# A helical minibinder against a cyanobacterial (2Fe-2S)-binding protein

The target is a (2Fe-2S)-binding protein from Cyanobacteriota. The site combines a loop rich in cysteine and glycine with a neighbouring helix that carries both acidic and hydrophobic side chains.

Target sequence: MTFQHPSSSPSPSSPSSHPPISPSISLHFPNTDYPAIAVDPHQPLYANLTLHNSPILFGCRTGICGTCLVAATGDMLSADADEQEVLDILAPHCPTVRLACQIHAIGDLTLTPLQQNPS

Starting binder, 68 residues: PKMLEALKEIKKDPELYDFFLMLIEMSGAEEAHYDFLDQYGEAAVEVFRIRLRKYKEDPSYLYRLFNQ

In silico complex, binder last:
Amino acid sequence: MTFQHPSSSPSPSSPSSHPPISPSISLHFPNTDYPAIAVDPHQPLYANLTLHNSPILFGCRTGICGTCLVAATGDMLSADADEQEVLDILAPHCPTVRLACQIHAIGDLTLTPLQQNPS
Amino acid sequence: PKMLEALKEIKKDPELYDFFLMLIEMSGAEEAHYDFLDQYGEAAVEVFRIRLRKYKEDPSYLYRLFNQ
């Protein structure tokens, strides 16, 4: 079984109903040692991002805390008014800042963590 | 440390402290909340104040945070 051939044509109940995966999107982490990775855009970013494959910290993974602040560009839903009010407090004057745990990706993203050096 | 000072500020307002504890209970992410206070200090306290205000104005706000 391979995931590159969604061409099966079942006659019975679901014509080609099993694309093996949704189209993945690429997440890029410039100015870090982390290579770009492919993730499922139908899942929240934290479902596929770990300390081993990304520079982004996801403290609570529920969107409550602000540990996941990133500069984000690319194809994503806009921050809603509630998120934006929090962003104005945590990262004023930073127009590309998002809470990574709240990002709904539509396509490829470039993500740069904002709080990577508490020293 | 910033966490202890931020937590002290939260505790000055009992309603805010109760809300902070409620968020921890609902999320199951206690350490993440303390880490947030430690990373952001007074800014984190202000975020909790904003979230309490929004919750009091519209209780469905928390469902939107937890359930998208």

The target loop runs from Gly59 to Gly66, and the target helix presents Asp82, Glu85, Val86, Ile89 and Leu90. The binder meets them mainly with its helices 3, 4 and 5. Each mutant alters the working design, meaning the best binder so far. All structures and binding effects here are computed predictions, and none has been measured.

## Helices 3 and 4 across the site

The first change is His33Phe, in helix 3, where the histidine rests against target Ile64. The mutant is predicted to bind better and becomes the working design. Phenylalanine keeps the same partner, and its nonpolar ring probably suits the isoleucine better than a polar imidazole does.

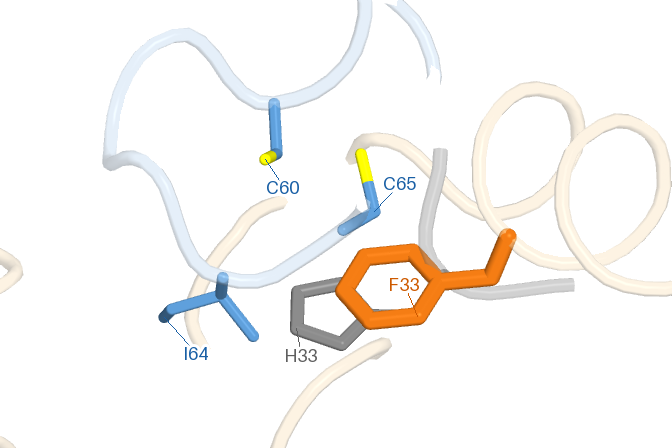
His33Phe, with the old side chain in gray, the new one in orange, and target Cys60, Ile64 and Cys65 in blue. These views use one predicted model apiece and draw its polar contacts as dashes; the text counts only contacts that most of the models share.

Next, Phe33Leu is paired with Val47Arg. The phenylalanine touches target Ile64, while the valine, in helix 4, sits among target Val86, Ile89 and Leu90. The predicted effect is strongly negative, and both changes are dropped. No reliable bound arrangement emerges, so there are no new contacts to read. A long, charged arginine is plausibly a poor match for that hydrophobic patch, though losing the ring may also matter.

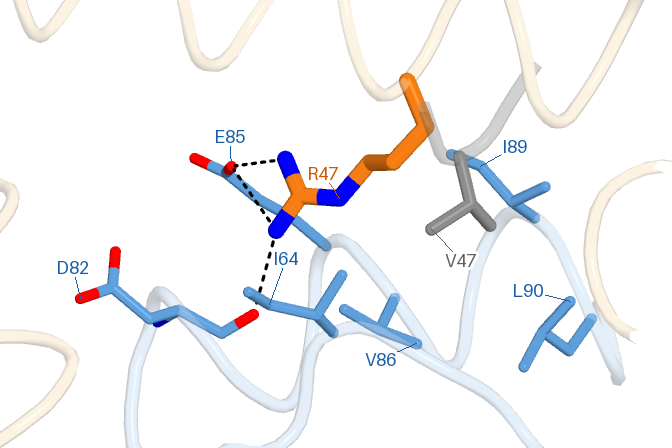
Val47Arg with target Ile64, Asp82, Glu85, Val86, Ile89 and Leu90.

Tyr40Phe and Glu46Asp alter a helix 3 tyrosine lying against target Leu69 and Leu90 and a helix 4 glutamate leaning on target Ile89. Predicted binding is about the same, so the working design stays. The phenylalanine retains both leucines, while the shorter aspartate hardly reaches the isoleucine. This suggests that neither the hydroxyl nor the glutamate's reach contributes much.

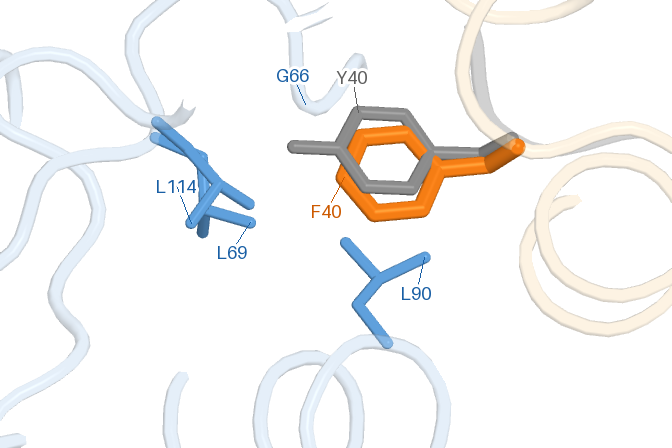
Tyr40Phe with target Gly66, Leu69, Leu90 and Leu114.

Ala43Lys lengthens a helix 4 residue that only grazes target Ile89 and Leu90. The predicted effect is neutral, and the alanine stays. Lysine makes fuller contact with both residues, but the cost of restraining its flexible chain may cancel any benefit.

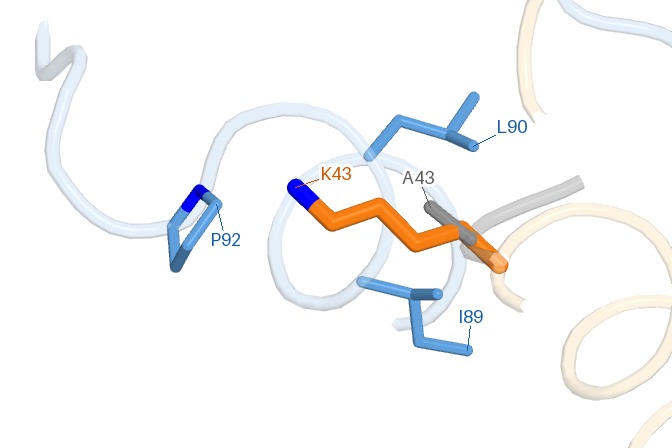
Ala43Lys with target Ile89, Leu90 and Pro92.

## The rim and the surroundings of target Ile64

In helix 3, Gln39Ala replaces a glutamine that contacts target Gln116 and shares a backbone hydrogen bond with it. The mutant is expected to bind about equally well and is not kept. Alanine has no lasting contact with the target, so this peripheral interaction appears dispensable.

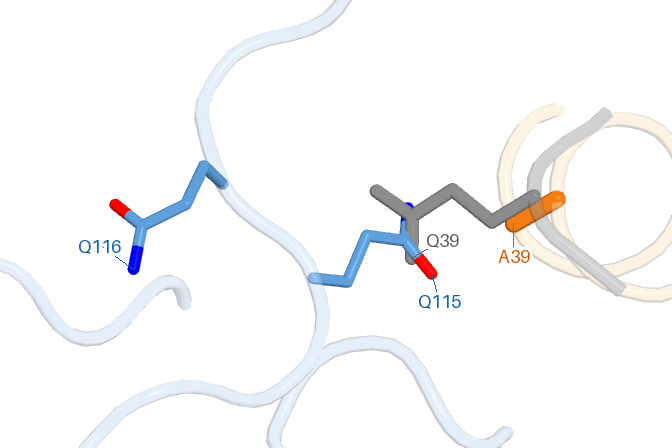
Gln39Ala with target Gln115 and Gln116.

Leu23Gly, Ala44Met and Phe66Met come together. The helix 2 leucine touches target Ile64, the helix 4 alanine brushes target Leu90, and the helix 5 phenylalanine lies against target Thr62 and Ile64. This combination is predicted to bind worse and is set aside. Binder Gly23 scarcely reaches the isoleucine, Met44 only skims target Cys65 and Leu90, and Met66 keeps the isoleucine but loses the threonine. Binder Leu65 also comes away from target Ile64. Looser packing around the loop is a likely cause, and glycine may destabilize its helix, but the effects cannot be separated.

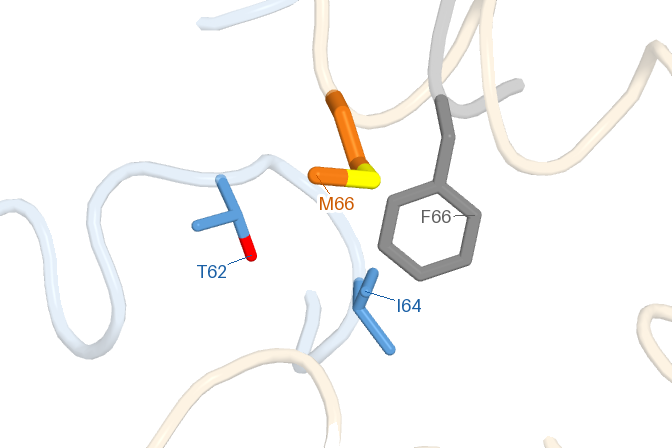
Phe66Met with target Thr62 and Ile64.

Asp38His changes a helix 3 residue with no persistent target partner. Predicted binding is essentially unchanged, and the aspartate remains. Histidine finds no partner either, which fits a position outside the interface.

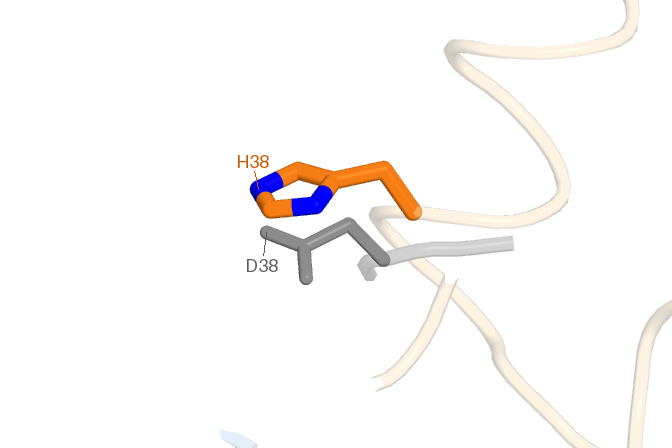
Asp38His, with no target residue near enough to be drawn.

## Along the target helix

Ile50Lys puts a positive charge in helix 4, where the isoleucine lies across target Glu85 and Ile89. The mutant is expected to be neither a stronger nor a weaker binder, and is not carried forward. Lysine keeps the contact with target Ile89 but forms no salt bridge to Glu85. Placing opposite charges near each other is apparently not enough to make them pair.

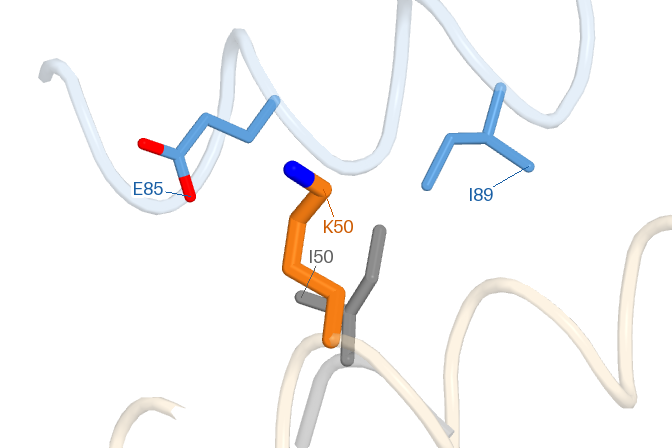
Ile50Lys with target Glu85 and Ile89.

Leu23Lys and Val47Gln replace the leucine beside target Ile64 and the valine facing target Val86, Ile89 and Leu90. The pair is predicted to bind far worse and is discarded. The complex is too uncertain to assign contacts. Both changes bring polar groups to hydrophobic surfaces, where shedding water is probably costly. As with Val47Arg, suspicion falls on the loss of the valine, but each of these mutants carries a second change.

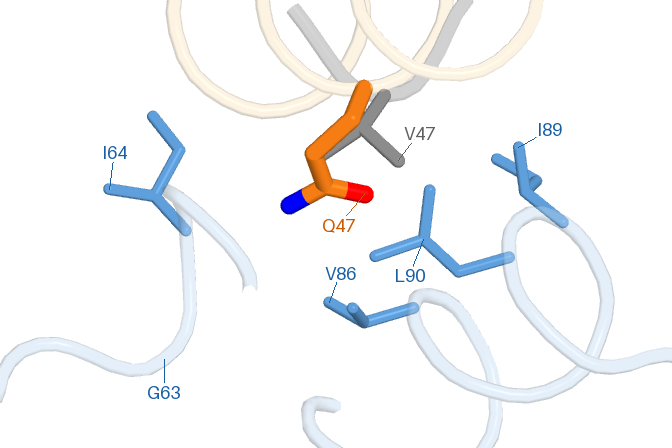
Val47Gln with target Gly63, Ile64, Val86, Ile89 and Leu90.

Ile50Leu returns to the residue spanning target Glu85 and Ile89. The predicted effect is positive, and leucine enters the working design. It touches the same two residues, while binder Glu46 loses its packing against target Ile89, so the contacts do not explain the gain. Leucine's different branching or its greater preference for helices may be responsible.

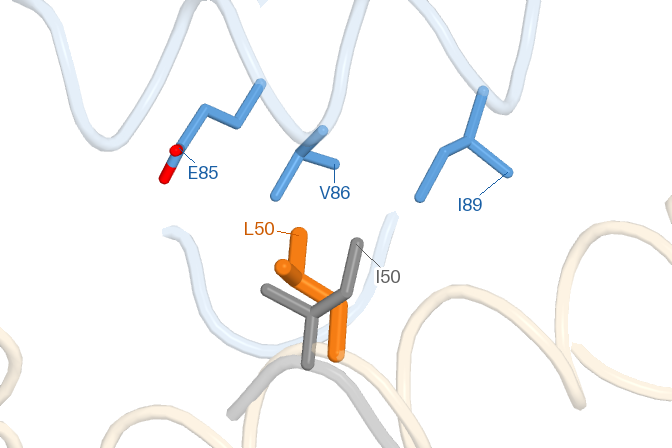
Ile50Leu with target Glu85, Val86 and Ile89.

Phe36Gln, Gln39Asn and Lys54Glu form the next mutant. The helix 3 phenylalanine covers target Cys65, Gly66 and Leu90, the glutamine now touches target Gln115, and the helix 4 lysine forms salt bridges with target Asp82 and Glu85. The result is expected to be a much weaker binder and is rejected. Binder Gln36 touches target Cys65 and hydrogen bonds to its backbone but loses the ring's other partners, Asn39 has no stable contact, and Glu54 sits close to both target acids.

Elsewhere, binder Ala29 leaves target Cys60, binder Leu50 leaves target Ile89, and binder Arg51 loses its hydrogen bond to the target Ile64 backbone. New contacts from binder Glu46 and Leu65, to target Ile89 and Thr62 respectively, do not compensate. Charge repulsion and lost aromatic packing are both likely contributors.

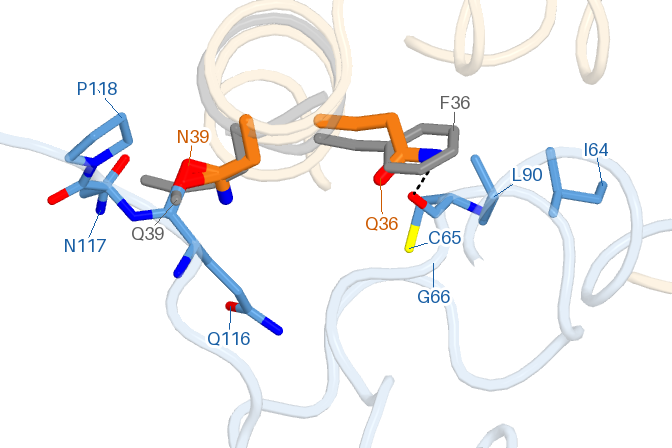
Phe36Gln and Gln39Asn with target Ile64, Cys65, Gly66, Leu90 and Gln116.

## The target loop and its junction with the helix

Ala32Ser, Glu46Gln and Arg51Lys are made together. The helix 3 alanine touches target Gly59. In helix 4, the glutamate now just brushes target Ile89, and the arginine lies on target Ile64 and hydrogen bonds to the backbone there and at target Gly63. This mutant is predicted to bind better, and all three changes are kept.

Serine retains the glycine contact, glutamine settles against target Ile89, and lysine stays on target Ile64 without the hydrogen bonds. Binder Phe36 and Val47 now reach target Ile64 as binder Phe66 leaves it, and binder Tyr40 gains target Gly66. A closer fit of helices 3 and 4 to the loop may outweigh the lost bonds, although no single change can take the credit.

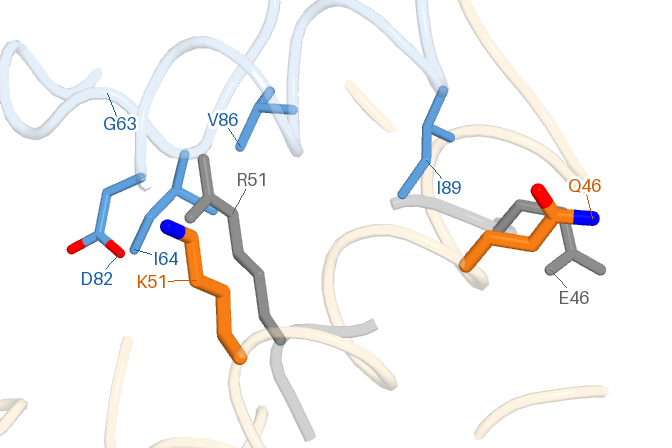
Arg51Lys and Glu46Gln with target Gly63, Ile64, Asp82, Val86 and Ile89.

Leu23Val and Phe66Ile shrink two hydrophobic residues that touch target Ile64 and Thr62, respectively. The mutant is expected to be a stronger binder and takes over as the working design. Each new side chain makes only a glancing contact with its partner, but binder Ser32 gains target Cys60 and binder Gln68 gains target Thr62. Modest trimming may let neighbouring residues settle onto the loop. The earlier glycine and methionine at these positions came with a predicted loss, so smaller is not automatically better.

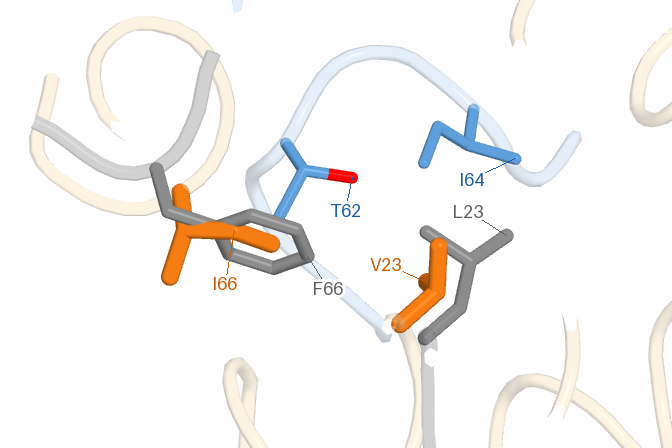
Phe66Ile and Leu23Val with target Thr62 and Ile64.

Tyr40Ser, Lys51Ser and Lys54Tyr follow. The tyrosine now spans target Gly66, Leu69, Leu90 and Gln116. Binder Lys51 touches target Ile64 and by this point forms a salt bridge with target Asp82, while binder Lys54 pairs with both target Asp82 and Glu85. The predicted effect is large and negative, so the working design stands.

The serines retain only faint contact with target Leu90 and Ile64. Binder Tyr54 hydrogen bonds to both acids and binder Arg53 gains a salt bridge to target Glu85, but binder Tyr61 loses its hydrogen bond and packing with target Asp82. The new polar contacts probably cannot replace a broad aromatic surface and two positive charges.

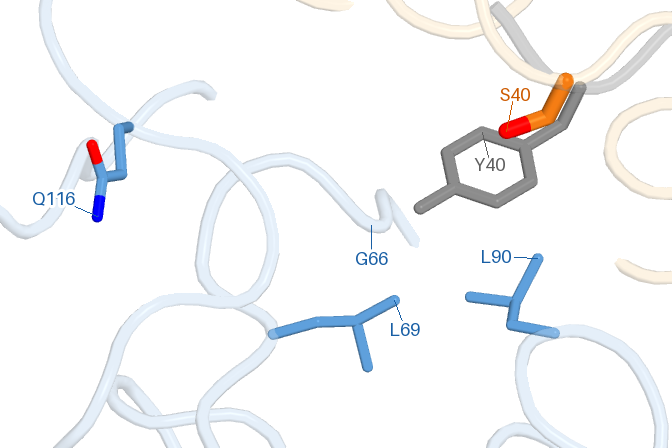
Tyr40Ser with target Gly66, Leu69, Leu90 and Gln116.

Gln46Ala shortens the glutamine resting on target Ile89. The mutant is predicted to bind about as well, and glutamine is retained. Alanine still reaches the isoleucine, which suggests that the amide adds little at this tolerant position.

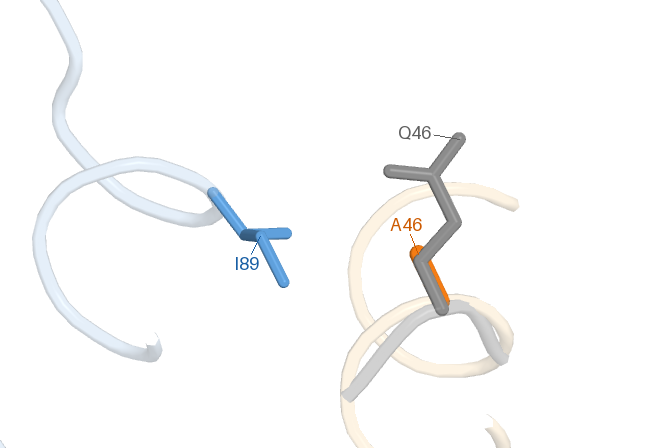
Gln46Ala with target Ile89.

Leu65Tyr replaces a helix 5 leucine that sits against target Ile64. The mutant is predicted to bind much worse, and the leucine stays. Tyrosine contacts target Thr62 instead, and binder Gln68 loses both its packing against that threonine and its hydrogen bond to the threonine's backbone. The larger ring probably cannot fit the leucine's space and disturbs the binder's C-terminal end.

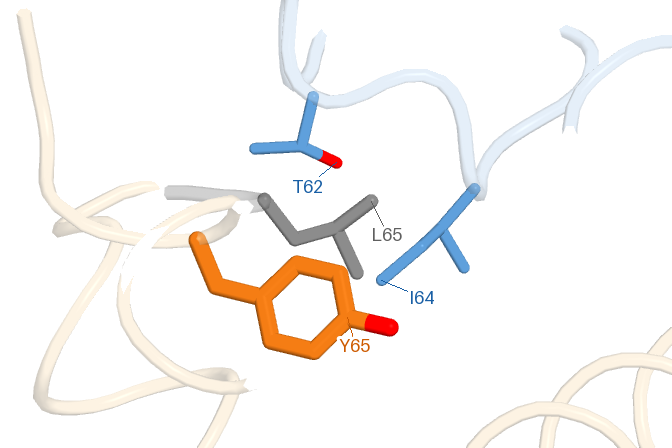
Leu65Tyr with target Thr62 and Ile64, the old binder superimposed on the new pose.

## The whole interface

The best design overall is the one reached with Leu23Val and Phe66Ile, which also carries Ala32Ser, His33Phe, Glu46Gln, Ile50Leu and Arg51Lys. It is predicted to bind far better than the starting design, and its interface is modelled with confidence.

Final sequence: PKMLEALKEIKKDPELYDFFLMVIEMSGAEESFYDFLDQYGEAAVQVFRLKLRKYKEDPSYLYRLINQ

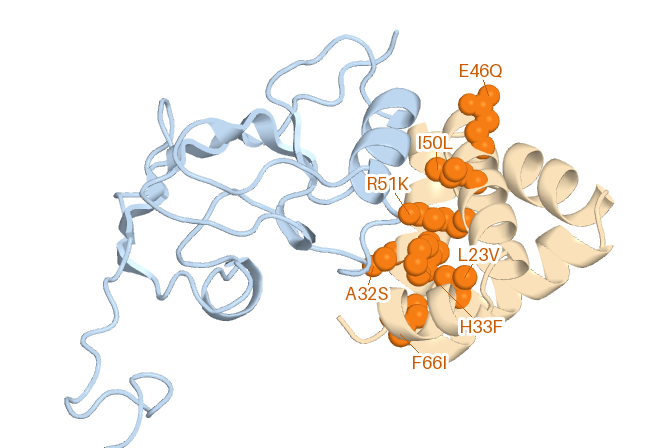
The final complex, with the target in pale blue, the binder in pale orange and the side chains that differ from the start as orange spheres.

The predictions favor a hydrophobic enclosure for target Ile64, built here from binder Phe33, Phe36, Val47, Phe48, Leu65 and the aliphatic part of Lys51. Binder Phe36 and Tyr40 lay aromatic rings between the target loop and target Leu90, and binder Val47 offers a compact nonpolar side chain to the target helix. Single changes support phenylalanine over histidine at binder position 33, leucine over isoleucine or lysine at 50, and leucine over tyrosine at 65.

Opposite target Asp82 and Glu85, the predictions favor positive charge, supplied by binder Lys51 and Lys54 alongside a hydrogen bond from binder Tyr61. Modest hydrophobic side chains appear to suit binder positions 23 and 66, while positions 38, 39, 43 and 46 tolerate the substitutions tried.

The clearest thing to avoid is tyrosine's bulk at binder position 65. Mutants with several changes also argue against polar or charged residues at 47, glycine or lysine at 23, loss of the rings at 36 and 40, and removal or reversal of the positive charge facing the target's acids.